Refining an antibody Fv against a DUF3240 protein

An isoleucine near the start of a helix, followed by a pair of glutamates, marked this site on a DUF3240 domain-containing protein from Gammaproteobacteria. All structures and binding changes described here were computed, and none was checked by measurement.

Target, possibly one domain of the protein: MLIQNNSLEQLLVVIAPVEIKDDLVDTLMSLECVSGFNFSEIGGYSKTHSQYDIGEQVQGYRKLQRFEIVHQSIEEAIILKALKKVCRNAQIRYWISPINSMGHI

Starting Fv: VH: QVQLQESGPELVKPGASVKISCKASGYDWTWDAISWVKQSNGKSLEWIGIIMIYNGVTNYNQKFKGKATLTVDQASSTAYMQLNSLTSEDSAVYYCVRLVADNLLKFYWGQGTTLTVSS VL: DIVLTQSPSSIYASLGERVTLTCKASQDISNYLNWFQQKPGKSPKTLIYRANRLADGVPSRFSGGGSGQDYSLTISSLEFEDIGIYYCLQFYNPPLTFGGGTRLEIK

Folding the sequences together gives this model.
Amino acid sequence: MLIQNNSLEQLLVVIAPVEIKDDLVDTLMSLECVSGFNFSEIGGYSKTHSQYDIGEQVQGYRKLQRFEIVHQSIEEAIILKALKKVCRNAQIRYWISPINSMGHI
Amino acid sequence: QVQLQESGPELVKPGASVKISCKASGYDWTWDAISWVKQSNGKSLEWIGIIMIYNGVTNYNQKFKGKATLTVDQASSTAYMQLNSLTSEDSAVYYCVRLVADNLLKFYWGQGTTLTVSS
Amino acid sequence: DIVLTQSPSSIYASLGERVTLTCKASQDISNYLNWFQQKPGKSPKTLIYRANRLADGVPSRFSGGGSGQDYSLTISSLEFEDIGIYYCLQFYNPPLTFGGGTRLEIK
Repeated sequence: MLIQNNSLEQLLVVIAPVEIKDDLVDTLMSLECVSGFNFSEIGGYSKTHSQYDIGEQVQGYRKLQRFEIVHQSIEEAIILKALKKVCRNAQIRYWISPINSMGHI
Repeated sequence: QVQLQESGPELVKPGASVKISCKASGYDWTWDAISWVKQSNGKSLEWIGIIMIYNGVTNYNQKFKGKATLTVDQASSTAYMQLNSLTSEDSAVYYCVRLVADNLLKFYWGQGTTLTVSS
Repeated sequence: DIVLTQSPSSIYASLGERVTLTCKASQDISNYLNWFQQKPGKSPKTLIYRANRLADGVPSRFSGGGSGQDYSLTISSLEFEDIGIYYCLQFYNPPLTFGGGTRLEIK
């Protein structure tokens, strides 16, 4: 059958400036619907160069934080609303992917 | 205070379509969802579908695909459900339900819209 | 689809009596369950969120419990205003589904 929407669990990926990392962690920790999340430091390129600091200008990329938040699909808006509140003036990128299956071994 | 106001009762003929409205007030609903529920014979409850306000994405109970269409109008803070090809089995009370994007995902029920399909 | 089975279908109890309603899910729903009350001719009113969280303005004689597949609603001391039909609702997986209801009457 068609692989579609209606995934029970979803993966939310958020790409954010390093400067708001602690605020994002605090926000995610306050949400009961989030049992856990991961983060990693990544390098990011943009076709617009206006946001680079001095270190980024030397390296040619921007240091960013990548968050992974597994959640139930019906709770998506709760998480996005809370993140929007933290990142009011920042244009954070996010995307949501279905999870076909998950568990513990 | 009432957070949702549904349109009034409808008496329609078989084969027609009807559009039931659900106006949200008092709160910014941008991150909320509107769900629709059919109650038959004052007892049996069935979920019709849900629409996410901020992006318009819908999820329908398979049983109601082709029967119901959910939309929103952000400018008027109003959600709509259209029911097509009405039969007597569509006679019921229809509730809109606001799912608030908070830690609890609180459910708030409208007052209901009675639909009577009769020749 | 997740099936919710409510029991009993009817309760006929005395004022001041402790009343317990049950809702059994066909699979683990991880407390993604609400309880609501519907009085005759009225729209539903949510009593309990997420299995055990009392809604604002609901009397403290109402409480929710259970986990996994087995959930309960308890009224510690029945009052006349508690007459109505009680439903459980799961929102763990679409389609959202309802129990068949428990009708509560006073002797």

Residues are numbered sequentially along each chain. That isoleucine, target Ile74, initially lay against heavy Leu99, heavy Leu105 and light Phe91. The heavy chain followed the helix out to Lys84, while the light chain reached Glu75 and a loop bearing Glu32.

Step 1. The light P94R variant's affinity probably stayed level with the running best, then the starting design. In CDR-L3, proline had only brushed target Leu8, whereas arginine packed against it and hydrogen-bonded to Ser73. The added contacts brought no evident benefit, and proline stayed.

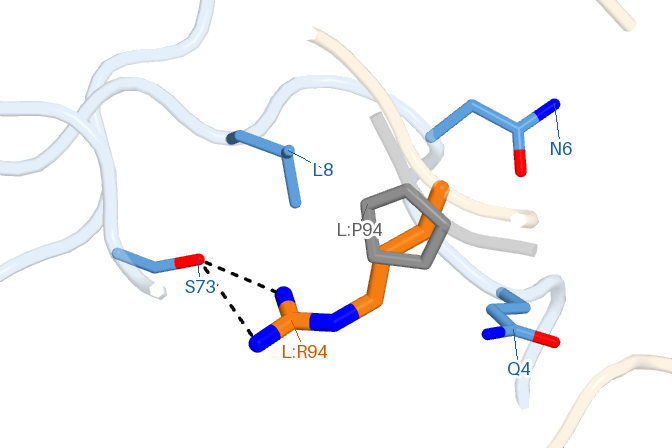
Light P94R near target Leu8 and Ser73, with the old side chain gray, the new one orange and target residues blue. Here and below, any dashes link polar atoms that lie close in one sampled model; a bond that most other predictions lack is treated as absent in the text.

Step 2. For heavy Y54W, the predicted call was reduced binding. This CDR-H2 tyrosine had hydrogen-bonded to target Glu76 and rested on Ala77 and Leu80. The variant could not be placed reliably, perhaps because tryptophan is bulkier and lacks the hydroxyl. Tyrosine was kept.

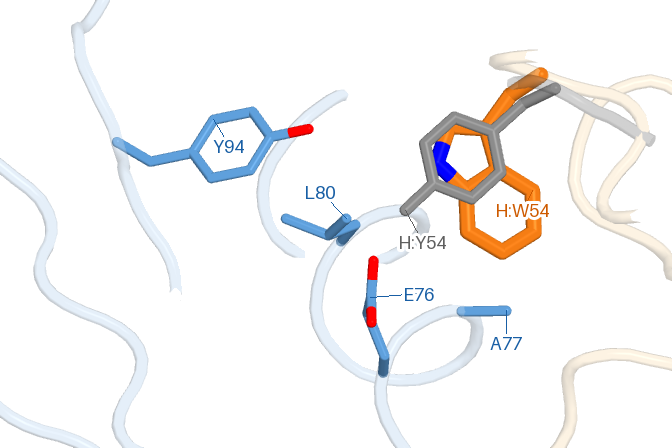
Heavy Y54W beside target Glu76, Ala77 and Leu80.

Step 3. With heavy M52Q, binding was expected to strengthen. Methionine in CDR-H2 had made no lasting contact, and the more polar glutamine merely grazed target Ala77, too little to explain the gain. This variant became the running best.

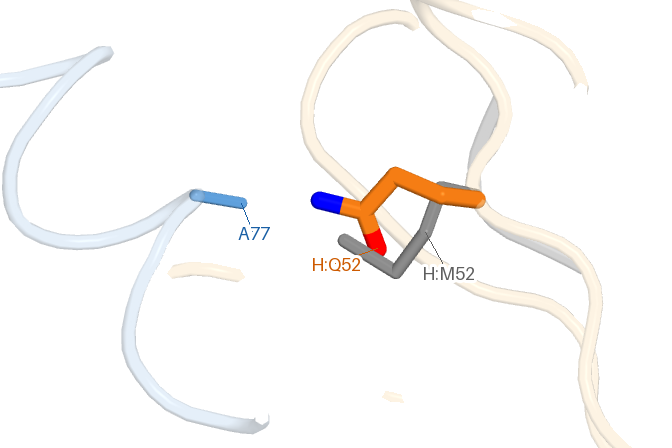
Heavy M52Q next to target Ala77.

Step 4. Light Y32N probably left the Fv binding less tightly. The CDR-L1 tyrosine had lain against target Gln72 and Glu75, hydrogen-bonding to the latter. Asparagine, apparently too short, held neither, and heavy Trp31 also slipped off Ala77. The substitution was dropped.

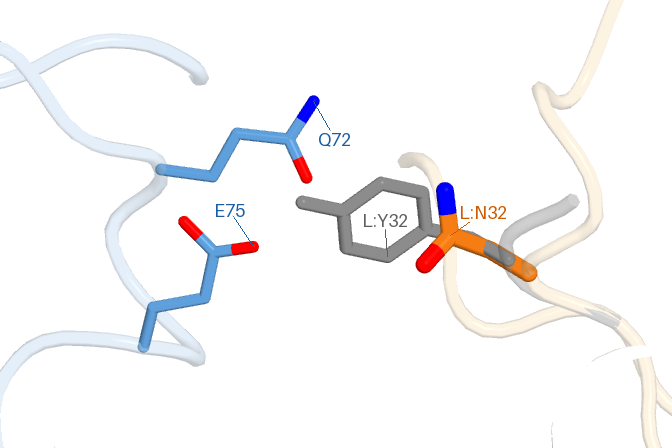
Light Y32N with target Gln72 and Glu75.

Step 5. The light R53N variant's predicted affinity sank below the running best. Arginine in CDR-L2 had formed a salt bridge with target Glu32, which a short, neutral asparagine could not replace. Light Arg50 also lost its bridge to Glu75, and light Tyr32 its packing on Gln72. Arg53 remained.

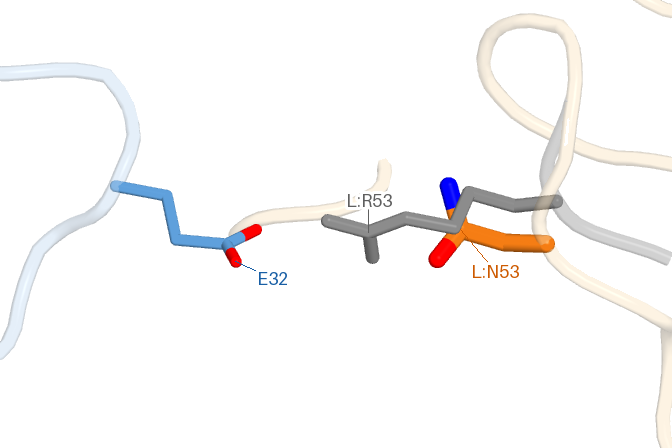
Light R53N opposite target Glu32.

Step 6. The prediction for light F91Q was sharply reduced binding. The CDR-L3 phenylalanine had covered target Ile74, and with glutamine no dependable binding pose emerged. A polar amide was likely a poor partner for that hydrophobic side chain, so phenylalanine stayed.

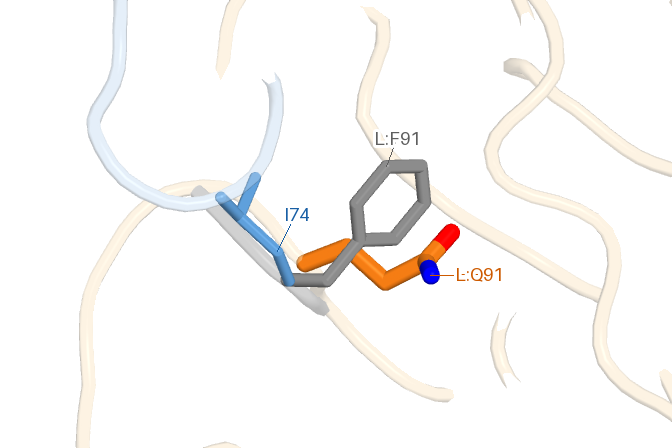
Light F91Q by target Ile74, with the variant laid onto the earlier design's pose.

Step 7. When heavy W31Y was applied, the modelled grip weakened. Tryptophan in CDR-H1 had spanned target Ala77, Leu80, Lys81 and Lys84. Tyrosine kept the last three but missed Ala77, while light Tyr32 and Tyr92 stopped packing on Gln72. The larger ring seemed to cover this stretch of helix better and was retained.

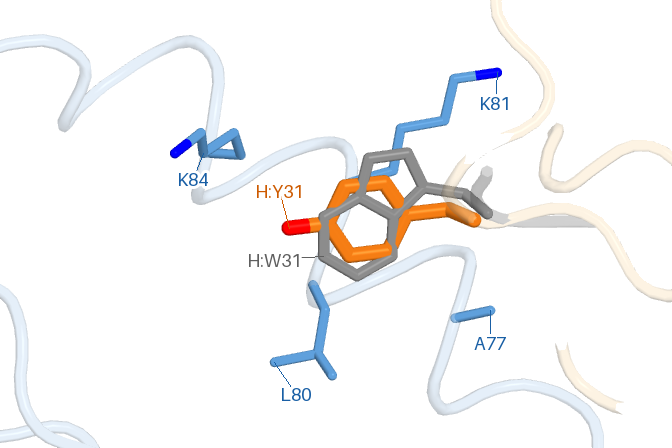
Heavy W31Y over target Ala77, Leu80, Lys81 and Lys84.

Step 8. Light R50H probably left the Fv binding just as tightly. In CDR-L2, the salt bridge to target Glu75 dwindled to a faint touch from histidine. Meanwhile, heavy Asn103 gained a hydrogen bond to target Glu32 and heavy Leu104 packed against it, possibly compensating. The running best was unchanged.

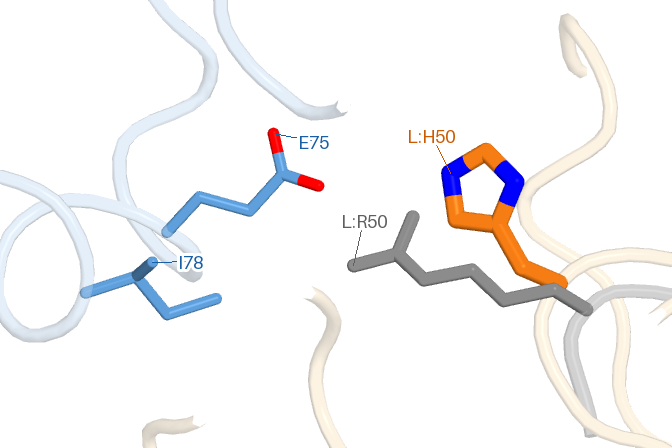
Light R50H near target Glu75 and Ile78.

Step 9. The heavy D102G variant's computed affinity fell far below the running best. This CDR-H3 aspartate had scarcely touched target Ile78, yet the glycine variant found no convincing pose. That contact did not explain so large a loss, though removing a charge or loosening the loop might. Aspartate stayed.

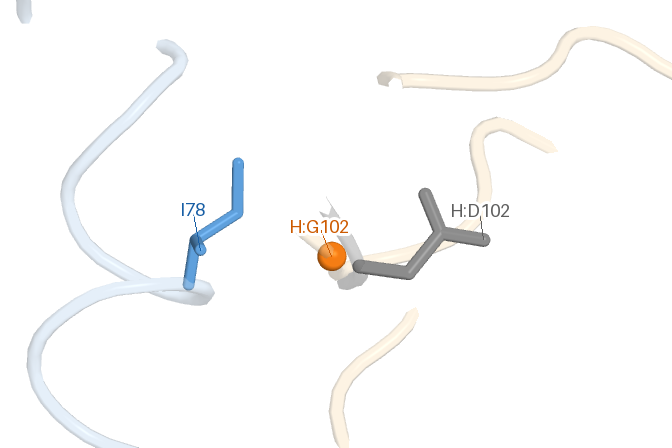
Heavy D102G beside target Ile78.

Step 10. For heavy W31E, the predicted call was much weaker binding. Tryptophan's broad contact from target Ala77 to Lys84 gave way to a complex that could not be modelled with confidence. Although Lys81 and Lys84 might seem to invite an acid, this position apparently needed a large ring against Leu80 and the lysines' hydrocarbon stems. Glutamate was discarded.

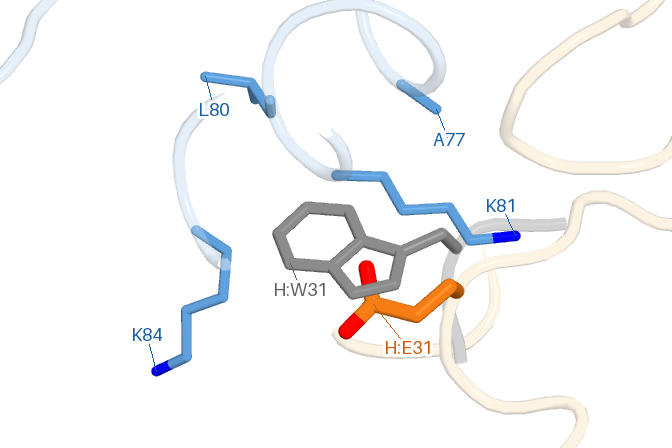
Heavy W31E, laid onto the earlier design's pose, with target Ala77, Leu80, Lys81 and Lys84.

Step 11. With light Y32R + R50W + P94L, binding was expected to strengthen. Arg32 traded tyrosine's contacts for a salt bridge to target Glu75, taking over from Arg50, while Trp50 settled against target Glu32 and Cys33. Leu94 packed on Leu8, as proline by then did. Heavy Ile50 gained contact with target Ile74 as light Phe91 lost it, and heavy Asn103 stopped packing on Glu32. Moving the charge may have freed room for a ring, but no substitution could be credited alone. All three entered the running best.

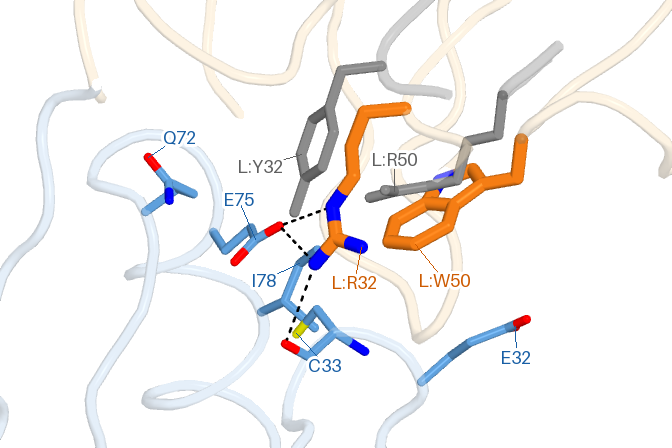
Light Y32R + R50W among target Glu32, Cys33, Gln72, Glu75 and Ile78.

Step 12. Light L94G probably left the Fv binding less tightly. Leucine had packed on target Leu8, but glycine only skimmed Asn6 and Leu8, and light Phe91's return to Ile74 did not make up the difference. Proline, arginine and leucine had all been tolerated, suggesting that some side chain was useful here. Leucine stayed.

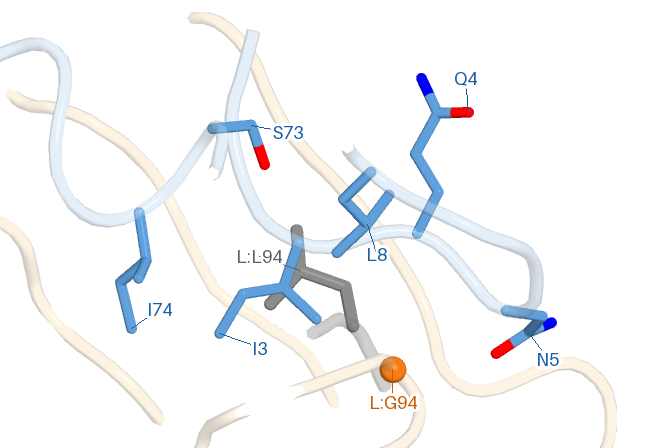
Light L94G near target Gln4, Asn5, Leu8 and Ile74.

Step 13. The heavy N55D + D102M + L105E variant's predicted affinity dropped far below the running best. Asn55 in CDR-H2 had grazed target Glu76. In CDR-H3, Asp102 now formed a salt bridge with Lys81, and Leu105 lay on Ile74 and Ile78. The variant had no trustworthy pose. An acid beside Glu76, a lost bridge or a charge against the isoleucines could each have hurt, and none of the three was kept.

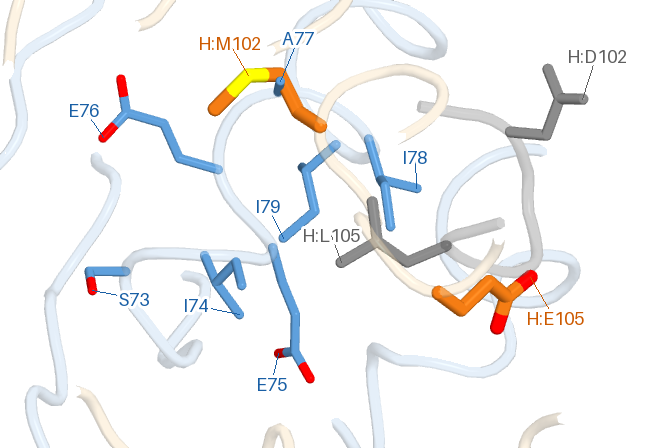
Heavy D102M + L105E, laid onto the earlier design's pose, along target Ser73 to Ile79.

Step 14. The prediction for heavy L104P was enhanced binding. Leucine had only just reached target Glu32, whereas proline packed against it. Its ring may also have steadied CDR-H3 in a suitable shape. This variant became the running best.

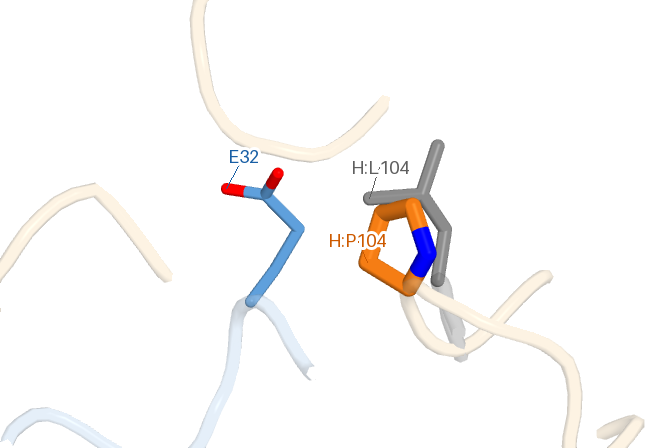
Heavy L104P at target Glu32.

Step 15. When heavy D102K was applied, modelled binding weakened greatly. The salt bridge to target Lys81 vanished, and the new lysine just brushed Ile78. Heavy Ile50 also left Ile74, and heavy Pro104 left Glu32. Repulsion may have contributed, but the glycine result suggested that losing aspartate was costly in itself. Asp102 remained.

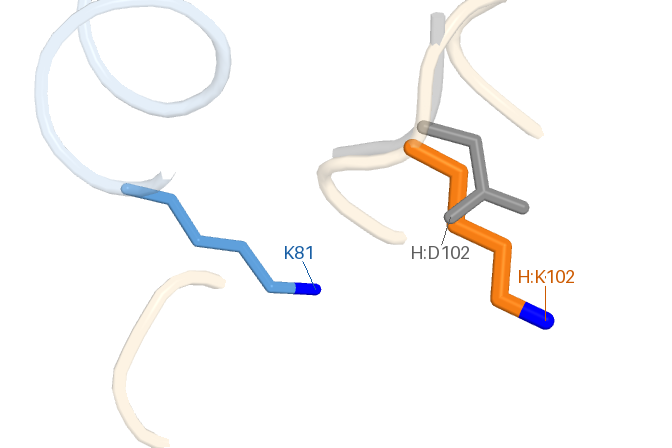
Heavy D102K facing target Lys81.

Step 16. Light Y92W probably left the Fv binding about as tightly. The CDR-L3 tyrosine had hydrogen-bonded to target Glu9 and Gln72 and packed on Gln72. Tryptophan lost Glu9 but kept the packing, with a backbone hydrogen bond to Gln72. Either ring seemed adequate, and tyrosine stayed.

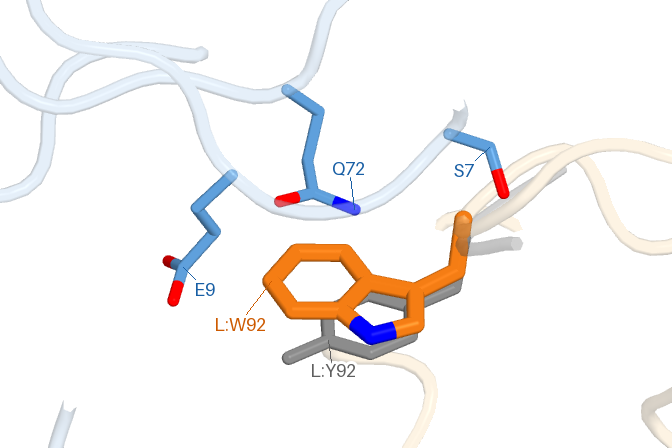
Light Y92W near target Ser7, Glu9 and Gln72.

The best design came from step 14 and carried heavy M52Q + L104P with light Y32R + R50W + P94L. It was predicted to bind far better than the starting Fv, with moderate confidence in its interface.

Final Fv: VH: QVQLQESGPELVKPGASVKISCKASGYDWTWDAISWVKQSNGKSLEWIGIIQIYNGVTNYNQKFKGKATLTVDQASSTAYMQLNSLTSEDSAVYYCVRLVADNPLKFYWGQGTTLTVSS VL: DIVLTQSPSSIYASLGERVTLTCKASQDISNRLNWFQQKPGKSPKTLIYWANRLADGVPSRFSGGGSGQDYSLTISSLEFEDIGIYYCLQFYNLPLTFGGGTRLEIK

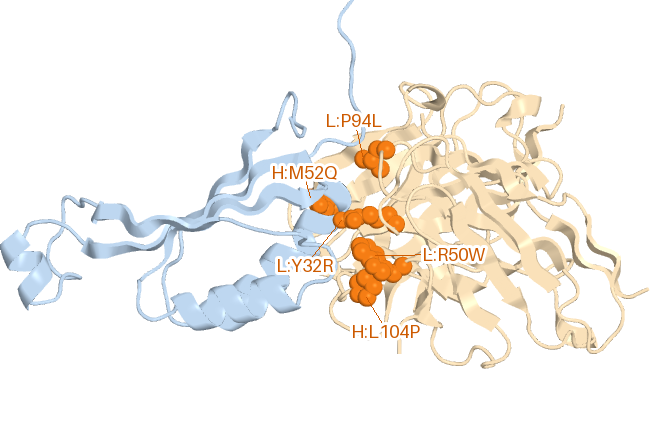
The final complex, with the target pale blue, the binder pale orange and side chains differing from the start as orange spheres.

Overall, the predictions favored hydrophobic cover for the target helix: heavy Ile50, Leu99 and Leu105 and light Phe91 around Ile74, heavy Ala101 on Ala77 and Ile78, and heavy Trp31 from Ala77 to Lys84. They also favored well-placed polar partners, with heavy Asp102 at Lys81, heavy Tyr54 at Glu76, light Arg32 at Glu75 and light Arg53 at Glu32. Light Trp50 and heavy Pro104 added packing on the target's Glu32 loop. Glutamine was preferred to methionine at heavy 52, for unclear reasons.

The predictions disfavored polar or charged groups against Ile74, a smaller ring or an acid at heavy 31, tryptophan at heavy 54, short amides at light 32 or 53, glycine at light 94, and every tested replacement of heavy Asp102.